Target, Lipoprotein with Yx(FWY)xxD motif from Actinomycetota: MKRTATVVTCVAAFLFTTALTGCSSGSGDASGEGEGHGPVSSSASPSKPATVDTKSAGKLGTILVDDKGRTLYLFLADKKNKSNCSGACAKAWPPLLTKGDAKPGKGVEKKLLDTTKRSGGGTQVTYNGHPLYYYVGDSKPGQTNGQDLDQFGAEWYVLNAKGKQVGS

Starting minibinder: NEKKKIRKLTMMLKVIIILGFDEYPESKKNEDLIKIFKGIEYYLNNGIDDEEEAIQFLKDAGEFLFNYLKELGDKELLKAIKDFIKQL

This is the structural model for those sequences.
């Protein structure tokens, strides 16, 4: 019952073993400050066209990002130009919403850029037929923490500039 | 490798907790959830030194979250934590 939480506390204290300050430290939040980016809100309606851009992501190569460098993903349960990610799925993987047509950034092929209507409302950007999403586990631009995850019944992958899945 | 898998699982757990905090703001006052979240932040910021210890932390946190979300009756988040547990 309640003692499992105490075990978790001891694990945290074990991780801060120097000077025994880990168990008595009441604040760990200060060390995590500076992450003011926060996850992308799924409740906001877009006021302007979305932009899809590209960025080098190390071993993943050049991948799709938004205008702020935030990584975009595809979902293998989706159909061509049709999202199957709603509810809790869309809260964890917020759709890239747009007002009107999306704008191509550097390296993005305009002919692959399109939109689709979501069942719950709103217009989601698609690329090469793949609806595009953020991942709330990416707390700052450049992170690809959603790559190769299996959540909500299928796998999630970043896309390259040709609109192809990166990785297996 | 095992450290990469543990990091991915730790991130999945973080997202479930964040979604829970957003849906149930009073959960931010739960001392156990706060401690779990701080443990997650520690592993994500400092890496995995002892893999067996990290896996046990994830198992304990997953069990706690499962029971917590079951009591709340949140079917979608409960499914998310079940999917997490299956991957441990």
């Amino acid at each position: 019952m309640k003692r499992t939480a105490t075990v978790v506390t001891c694990v945290a204290a074990f991780l801060f073993t120097t000077a025994l300050t880990g168990c008595s430290s009441g604040s760990g939040d200060a060390s995590g400050e500076g992450e003011g980016h926060g996850p992308v809100s799924s409740s906001a309606s877009p006021s302007k066209p979305a932009t899809v851009d590209t960025k080098s992501a190390g071993k993943l190569g050049t991948i799709l990002v938004d205008d702020k460098g935030r990584t975009l993903y595809l979902f293998l349960a989706d159909k061509k130009n049709k999202s199957n990610c709603s509810g809790a799925c869309a809260k964890a993987w917020p759709p890239l919403l747009t007002k009107g047509d999306a704008k191509p950034g550097k390296g993005v092929e305009k002919k692959l850029l399109d939109t689709t209507k979501r069942s719950g409302g709103g217009t989601q950007v698609t690329y090469n037929g793949h609806p595009l999403y953020y991942y709330v586990g990416d707390s700052k631009p450049g992170q690809t923490n959603g790559q190769d995850l299996d959540q909500f019944g299928a796998e999630w992958y970043v896309l390259n500039a040709k609109g192809k899945q990166v990785g297996s | 490798n095992e450290k990469k898998k543990i990091r991915k699982l730790t991130m999945m757990l973080k997202v479930i907790i964040i979604l829970g905090f957003d849906e149930y703001p009073e959960s931010k006052k739960n001392e156990d959830l706060i401690k779990i979240f701080k443990g997650i932040e520690y592993y994500l910021n400092n890496g995995i030194d002892d893999e067996e210890e990290a896996i046990q932390f994830l198992k304990d946190a997953g069990e706690f979250l499962f029971n917590y979300l079951k009591e709340l009756g949140d079917k979608e988040l409960l499914k998310a934590i079940k999917d997490f547990i299956k991957q441990l």

The structures and binding effects described here may be plausible, but all are computed predictions, not measurements.

Round 1 makes the mutations L19→D/K38→S in the starting design and is predicted to impair binding. In helix 1 of the binder, L19 rests against target K91 and A92, while K38 in helix 3 only grazes target G26 and S27. The variant cannot be placed on the target with confidence. Putting a carboxylate into leucine's nonpolar contact is a likely cause, though the two mutations are not tested separately.

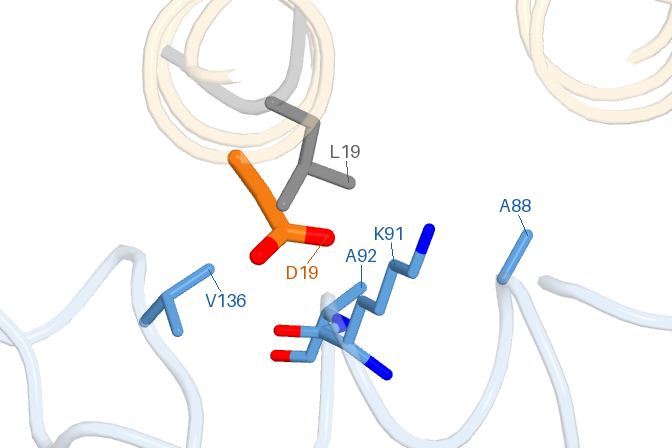
L19→D laid onto the earlier pose, with the old side chain gray, the new one orange, and target A88, K91, A92 and V136 blue. Dashes in these pictures mark polar contacts in a single prediction; the text follows the consensus of the predictions, so the two can differ.

Round 2 tries L19→F/K35→E/Y42→M, giving a poorer predicted binder than the start. Besides L19, it replaces two helix 3 residues: K35, which brushes target V8, and Y42, which lies against target L15. No reliable pose emerges. Phenylalanine keeps position 19 hydrophobic, so its shape may fit badly beside target K91 and A92, but either companion could also be responsible.

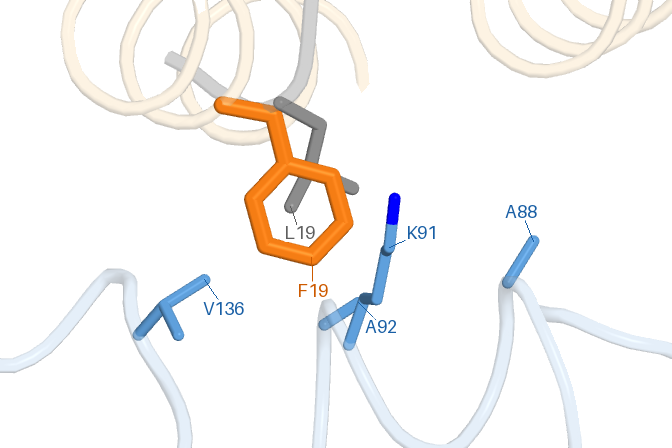
L19→F, shown with target A88, K91, A92 and V136.

With V15→L/L19→G in round 3, the modelled interaction gets weaker, and the start remains the best design so far. Binder V15 sits against target A92, Y135 and V136, one helical turn from L19. The variant's placement is uncertain, but leucine could crowd this patch, while glycine removes the neighboring side chain and may loosen the helix.

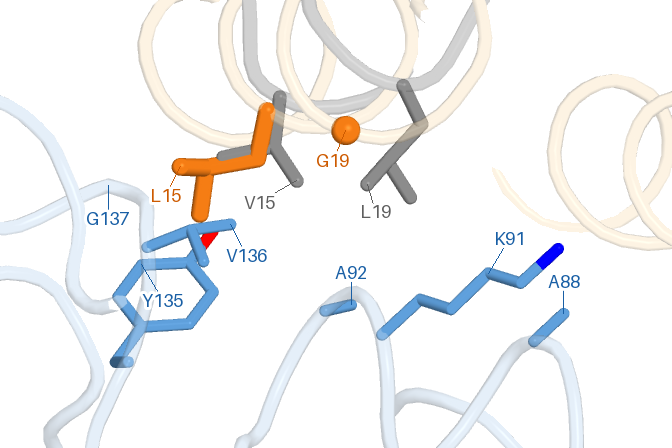
V15→L/L19→G laid onto the earlier pose, with target A88, K91, A92, Y135, V136 and G137.

Round 4 introduces D60→E, and the design is far more likely to bind, by the model. In helix 4, D60 scarcely reaches target V7, whereas E60 lies against target F14. The pose shifts: binder K8 gains a hydrogen bond to the backbone of target Q147, and binder K35 and K79 meet target F16 and F152, respectively. Glutamate has the same charge and one more methylene, so added reach may favor this arrangement. The mutation is carried forward.

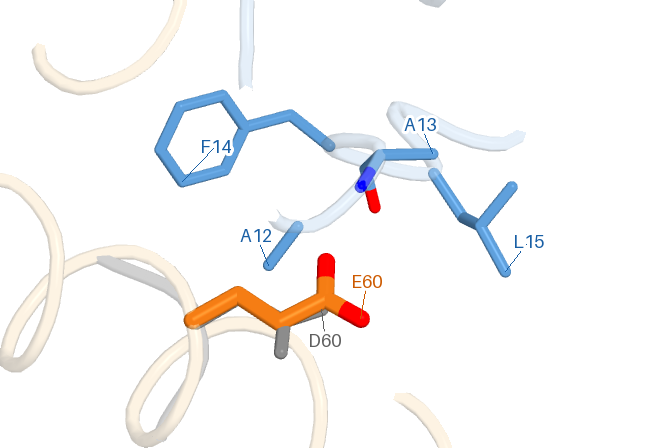
D60→E with target A12, A13, F14 and L15, the old binder laid onto the new pose.

Round 5 adds K38→H, which leaves predicted binding about the same. In the best design so far, K38 has no stable partner. Histidine finds target L15, but the pose moves, separating binder K35 from target F16 and binder E60 from target F14. The gain and losses may cancel, and the mutation is not kept.

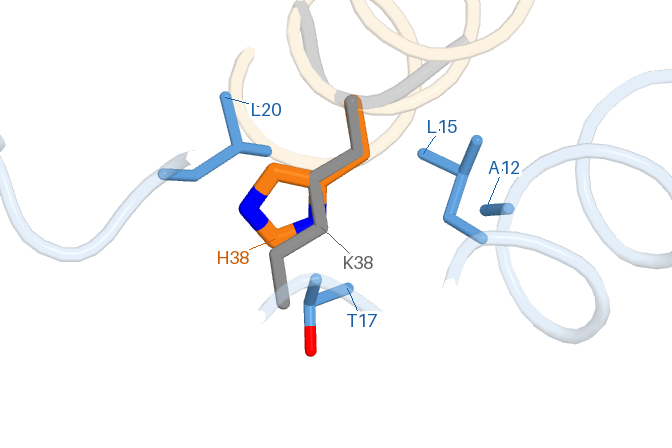
K38→H with target A12, L15, T17 and L20, the old binder laid onto the new pose.

In round 6, E23→D/I36→L/A61→M is predicted to impair binding severely. Binder E23, in helix 1, forms a salt bridge with target K91, while I36 only skims target F16 and A61 has no lasting contact. The variant has no dependable pose. The shorter aspartate may struggle to reach the lysine, or the other mutations may disturb how the binder's helices fit together.

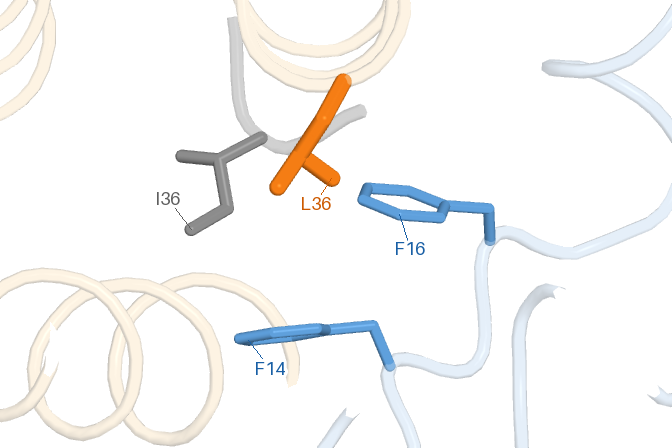
I36→L laid onto the earlier pose, with target F14 and F16.

Round 7 tests M11→Q/M12→S in helix 1, and the modelled interaction gets much weaker. Beforehand, M11 lies against target G137, and M12 against target L149 and Q151. Q11 hydrogen-bonds to target Y135 and touches L149, while S12 hydrogen-bonds to target Q151. As the pose shifts, binder K8 and I18 pick up contacts, but K8 loses its bond to target Q147, and binder V15 and K35 leave target V136 and F16. The new hydrogen bonds apparently do not make up for the methionines' nonpolar surface.

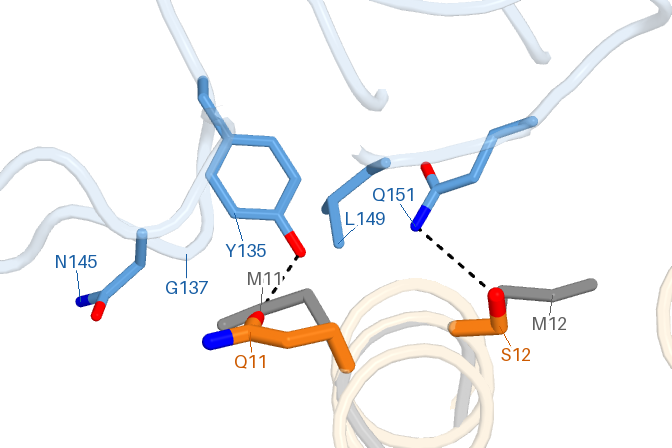
M11→Q/M12→S with target Y135, G137, N145, L149 and Q151, the old binder laid onto the new pose.

Round 8, D22→S/A61→L/Q87→Y, yields a far poorer predicted binder. Neither D22 nor A61 steadily contacts the target, but Q87 in helix 5 rests on target D150 and hydrogen-bonds to its backbone. The variant cannot be positioned reliably. Tyrosine may fail to reproduce that bond, although this is also another large loss involving a bulkier residue at position 61, which could strain the binder's fold.

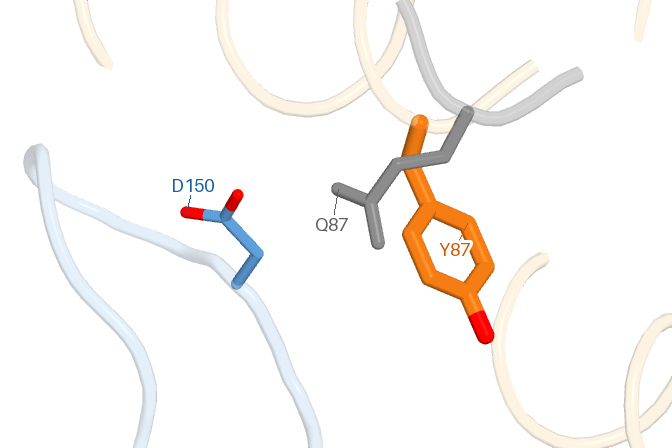
Q87→Y laid onto the earlier pose, with target D150.

Round 9 combines I34→V/G39→E/D83→Y and is predicted to improve binding greatly. In helix 5, D83 touches target Q151 and hydrogen-bonds to the backbone of F152 and G153, but it holds a negative charge close to target D150. Y83 instead hydrogen-bonds to D150 and lies along D150, Q151 and G153. Positions 34 and 39 make no steady contact in this model.

In the shifted pose, binder M12 gains a backbone hydrogen bond to target Q151 and binder E76 meets target G87, while the contacts of binder K8, V15 and K35 with target Q147, V136 and F16 lapse. Relief of charge repulsion is an attractive explanation, though Y83 is not tested alone. All three mutations are carried forward.

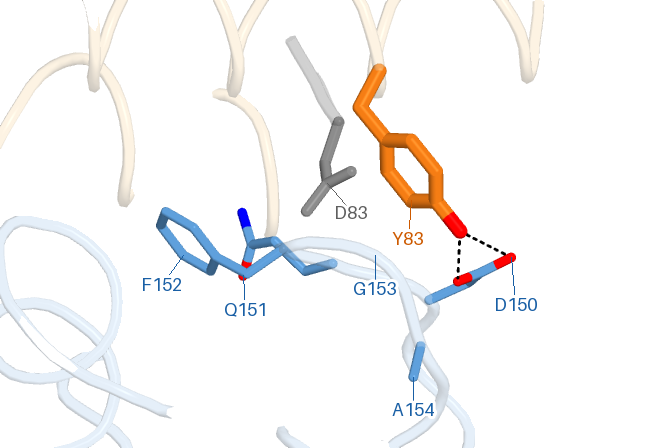
D83→Y, shown with target D150, Q151, F152, G153 and A154.

With G20→L/G62→A in round 10, the modelled interaction gets stronger, and this becomes the best design so far. The positions lie in helices 1 and 4, and neither holds a target contact before or after. The pose shifts, but direct contacts do not explain the gain. Replacing flexible glycines with residues that favor helices may steady the binder.

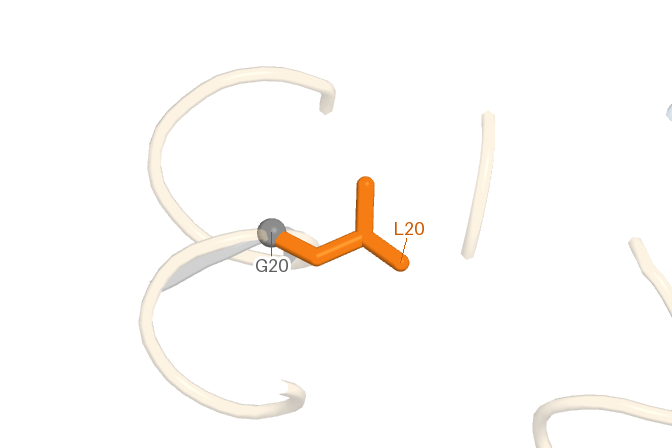
G20→L, the old binder laid onto the new pose, with no target residue near enough to draw.

Round 11 tries M11→R/E23→V, making the design less likely to bind, by the model. Binder M11 now spans target Y135, G137 and N145, of which arginine retains only N145. V23 still touches target K91 but cannot form the salt bridge, and binder I18 comes away from target V136. Both the reduced nonpolar contact and the missing charge pair could contribute.

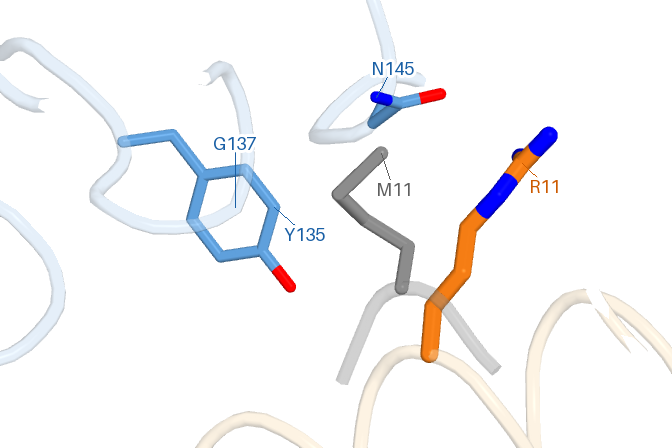
M11→R, shown with target Y135, G137 and N145.

In round 12, F37→S/E53→D/E71→K makes little difference to predicted binding and is not adopted. Position 37 in helix 3 has no regular partner either way. In helix 4, the faint contact of E53 with target T4 disappears, as does the contact of E71 with target L20. These contacts appear to contribute little.

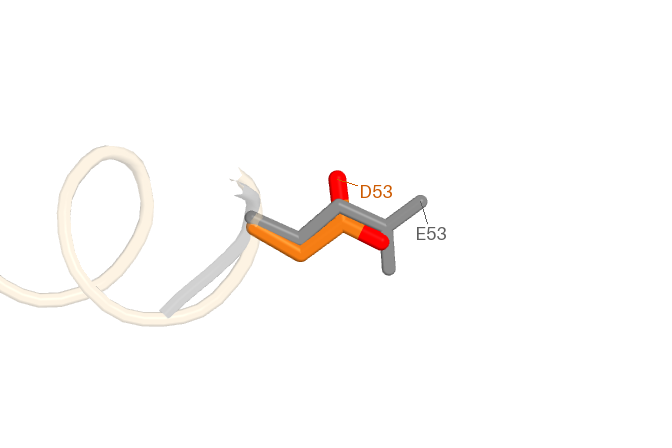
E53→D, the old binder laid onto the new pose, with no target residue in drawing range.

Round 13 pairs M11→R/E71→F, and the result is a poorer predicted binder. R11 hydrogen-bonds to target N145 but gives up methionine's contacts with Y135 and G137, and binder I18 again leaves target V136. F71 does not maintain the contact with target L20. Since that contact was lost without evident cost in round 12, arginine at position 11 is the likelier cause, though it is not isolated.

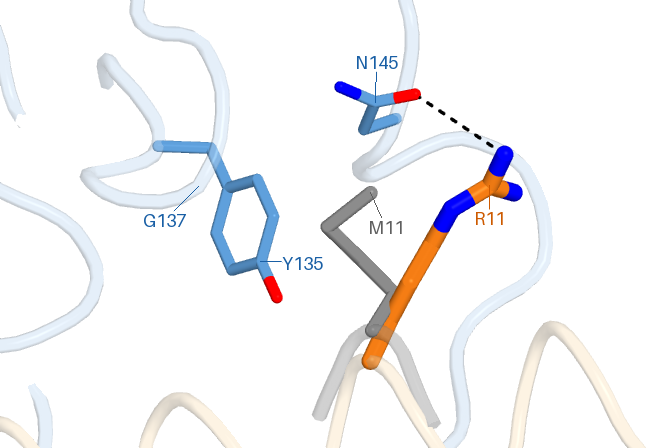
M11→R beside target Y135, G137 and N145.

Round 14 places V34→M/K35→M in helix 3, and the modelled interaction stays about as strong. Position 34 remains without a steady partner, while position 35 trades target C10 for the adjacent V11 as the pose shifts. Methionine may simply stand in for the aliphatic part of lysine. Neither mutation is retained.

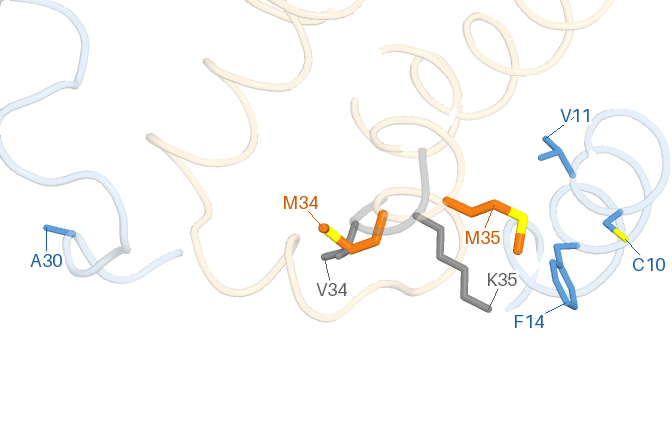
V34→M/K35→M, shown with target C10, V11, F14 and A30.

After M11→S/I16→V/F57→R in round 15, the design is far less likely to bind, by the model. S11 hydrogen-bonds to target Y135 and still touches G137, but no longer reaches N145. Position 16 loses a marginal contact with target Q151, and R57 in helix 4 lacks the contact F57 makes with target V7. The binder adopts a different pose, perhaps because nonpolar surface is removed from two helices at once.

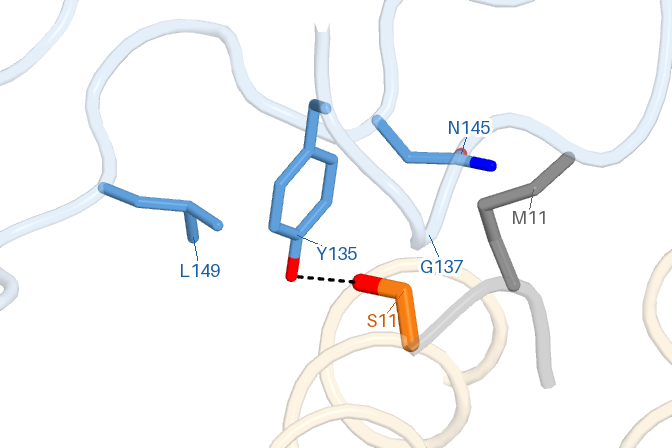
M11→S, shown with target Y135, G137, N145 and L149.

Round 16 tests Y42→R, with essentially no change in predicted binding. In the best design so far, binder Y42 lies against target R3, and binder E39 forms a salt bridge with the same arginine. Both contacts vanish in the variant, possibly because the two arginines repel. That this costs so little suggests target R3 is a minor anchor. The mutation is not kept.

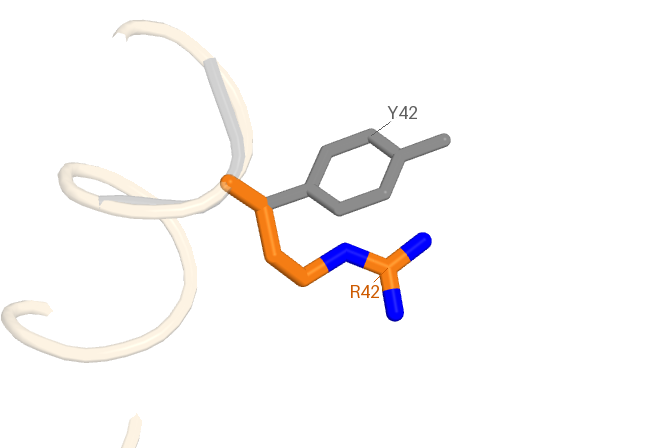
Y42→R, the old binder laid onto the new pose, with no target residue close enough to show.

Round 17 introduces V15→F/I36→S, and the modelled interaction gets far weaker. Binder V15 fits against target A92 and Y135, whereas I36 has no consistent target contact. No trustworthy pose is found. As with leucine in round 3, a larger side chain at position 15 may not fit, although serine at position 36 could also destabilize the binder itself.

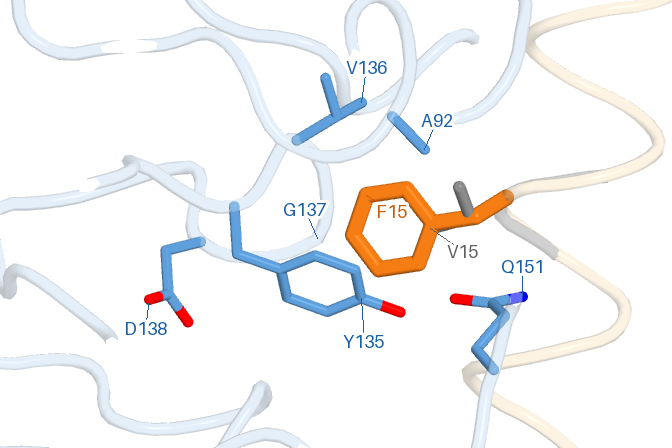
V15→F laid onto the earlier pose, with target A92, Y135, V136, G137, D138 and Q151.

Round 18 tries E53→D alone and gives an equally good predicted binder, or nearly so. Where E53 just brushes target T4, D53 settles against it in a shifted pose. Together with round 12, this suggests that either acidic residue serves here. The best design so far is unchanged.

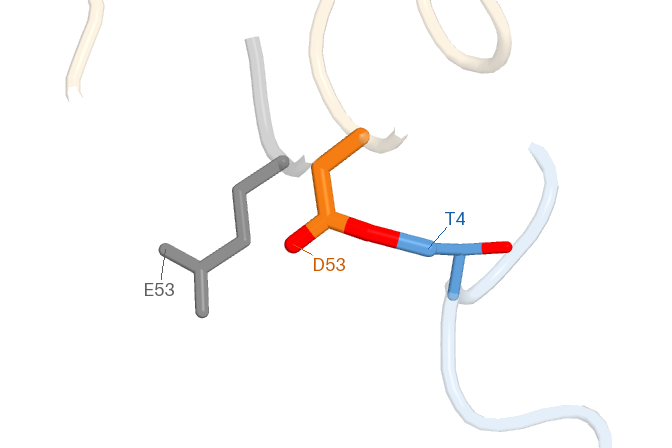
E53→D, shown with target T4.

The best design overall comes from round 10. It carries G20→L/I34→V/G39→E/D60→E/G62→A/D83→Y and is a far better predicted binder than the start, with a confidently modelled interface.

Final sequence: NEKKKIRKLTMMLKVIIILLFDEYPESKKNEDLVKIFKEIEYYLNNGIDDEEEAIQFLKEAAEFLFNYLKELGDKELLKAIKYFIKQL

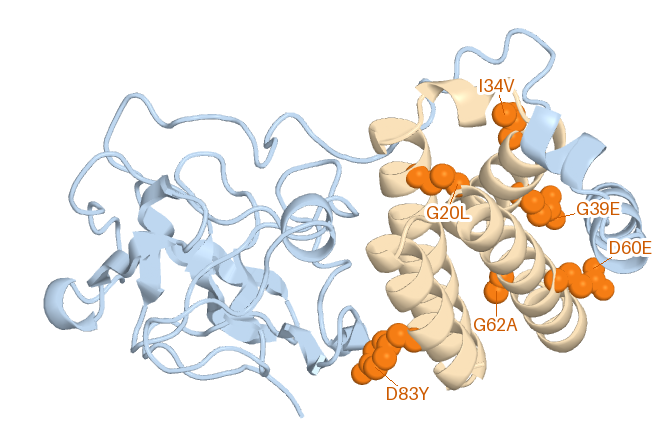
The whole final complex, with the target pale blue, the binder pale orange, and side chains that differ from the start as orange spheres.

The predictions favor a binder whose helix 1 presents a closely fitted nonpolar face: M11 against target Y135, G137 and N145, M12 along target L149 to Q151, a compact V15 against target A92 and Y135, I18 against target V136, and L19 against target A88, K91 and A92. Salt bridges flank this face, from binder K8 to target D148 and from binder E23 to target K91. In helix 5, the favored residues near target D150 are uncharged hydrogen bonders, Y83 and Q87, with binder E76 and A80 meeting target A88 and F152.

In helix 4, glutamate is favored over aspartate at position 60, alongside the aromatic F57 and F64 that cover the target's hydrophobic stretch from V7 to L15. Helix-forming residues are jointly favored over glycine at binder positions 20 and 62. Binder positions 35, 42, 53 and 71 also touch the target's N-terminal region, but each accepts some substitution with little predicted effect.

The predictions argue against polar or charged replacements for the helix 1 methionines, larger residues at binder positions 15 and 61, replacing L19, E23 or Q87, and a negative charge beside target D150. These cautions all come from mutations made in combination, so each is an inference, with the most consistent support at positions 11, 15 and 19.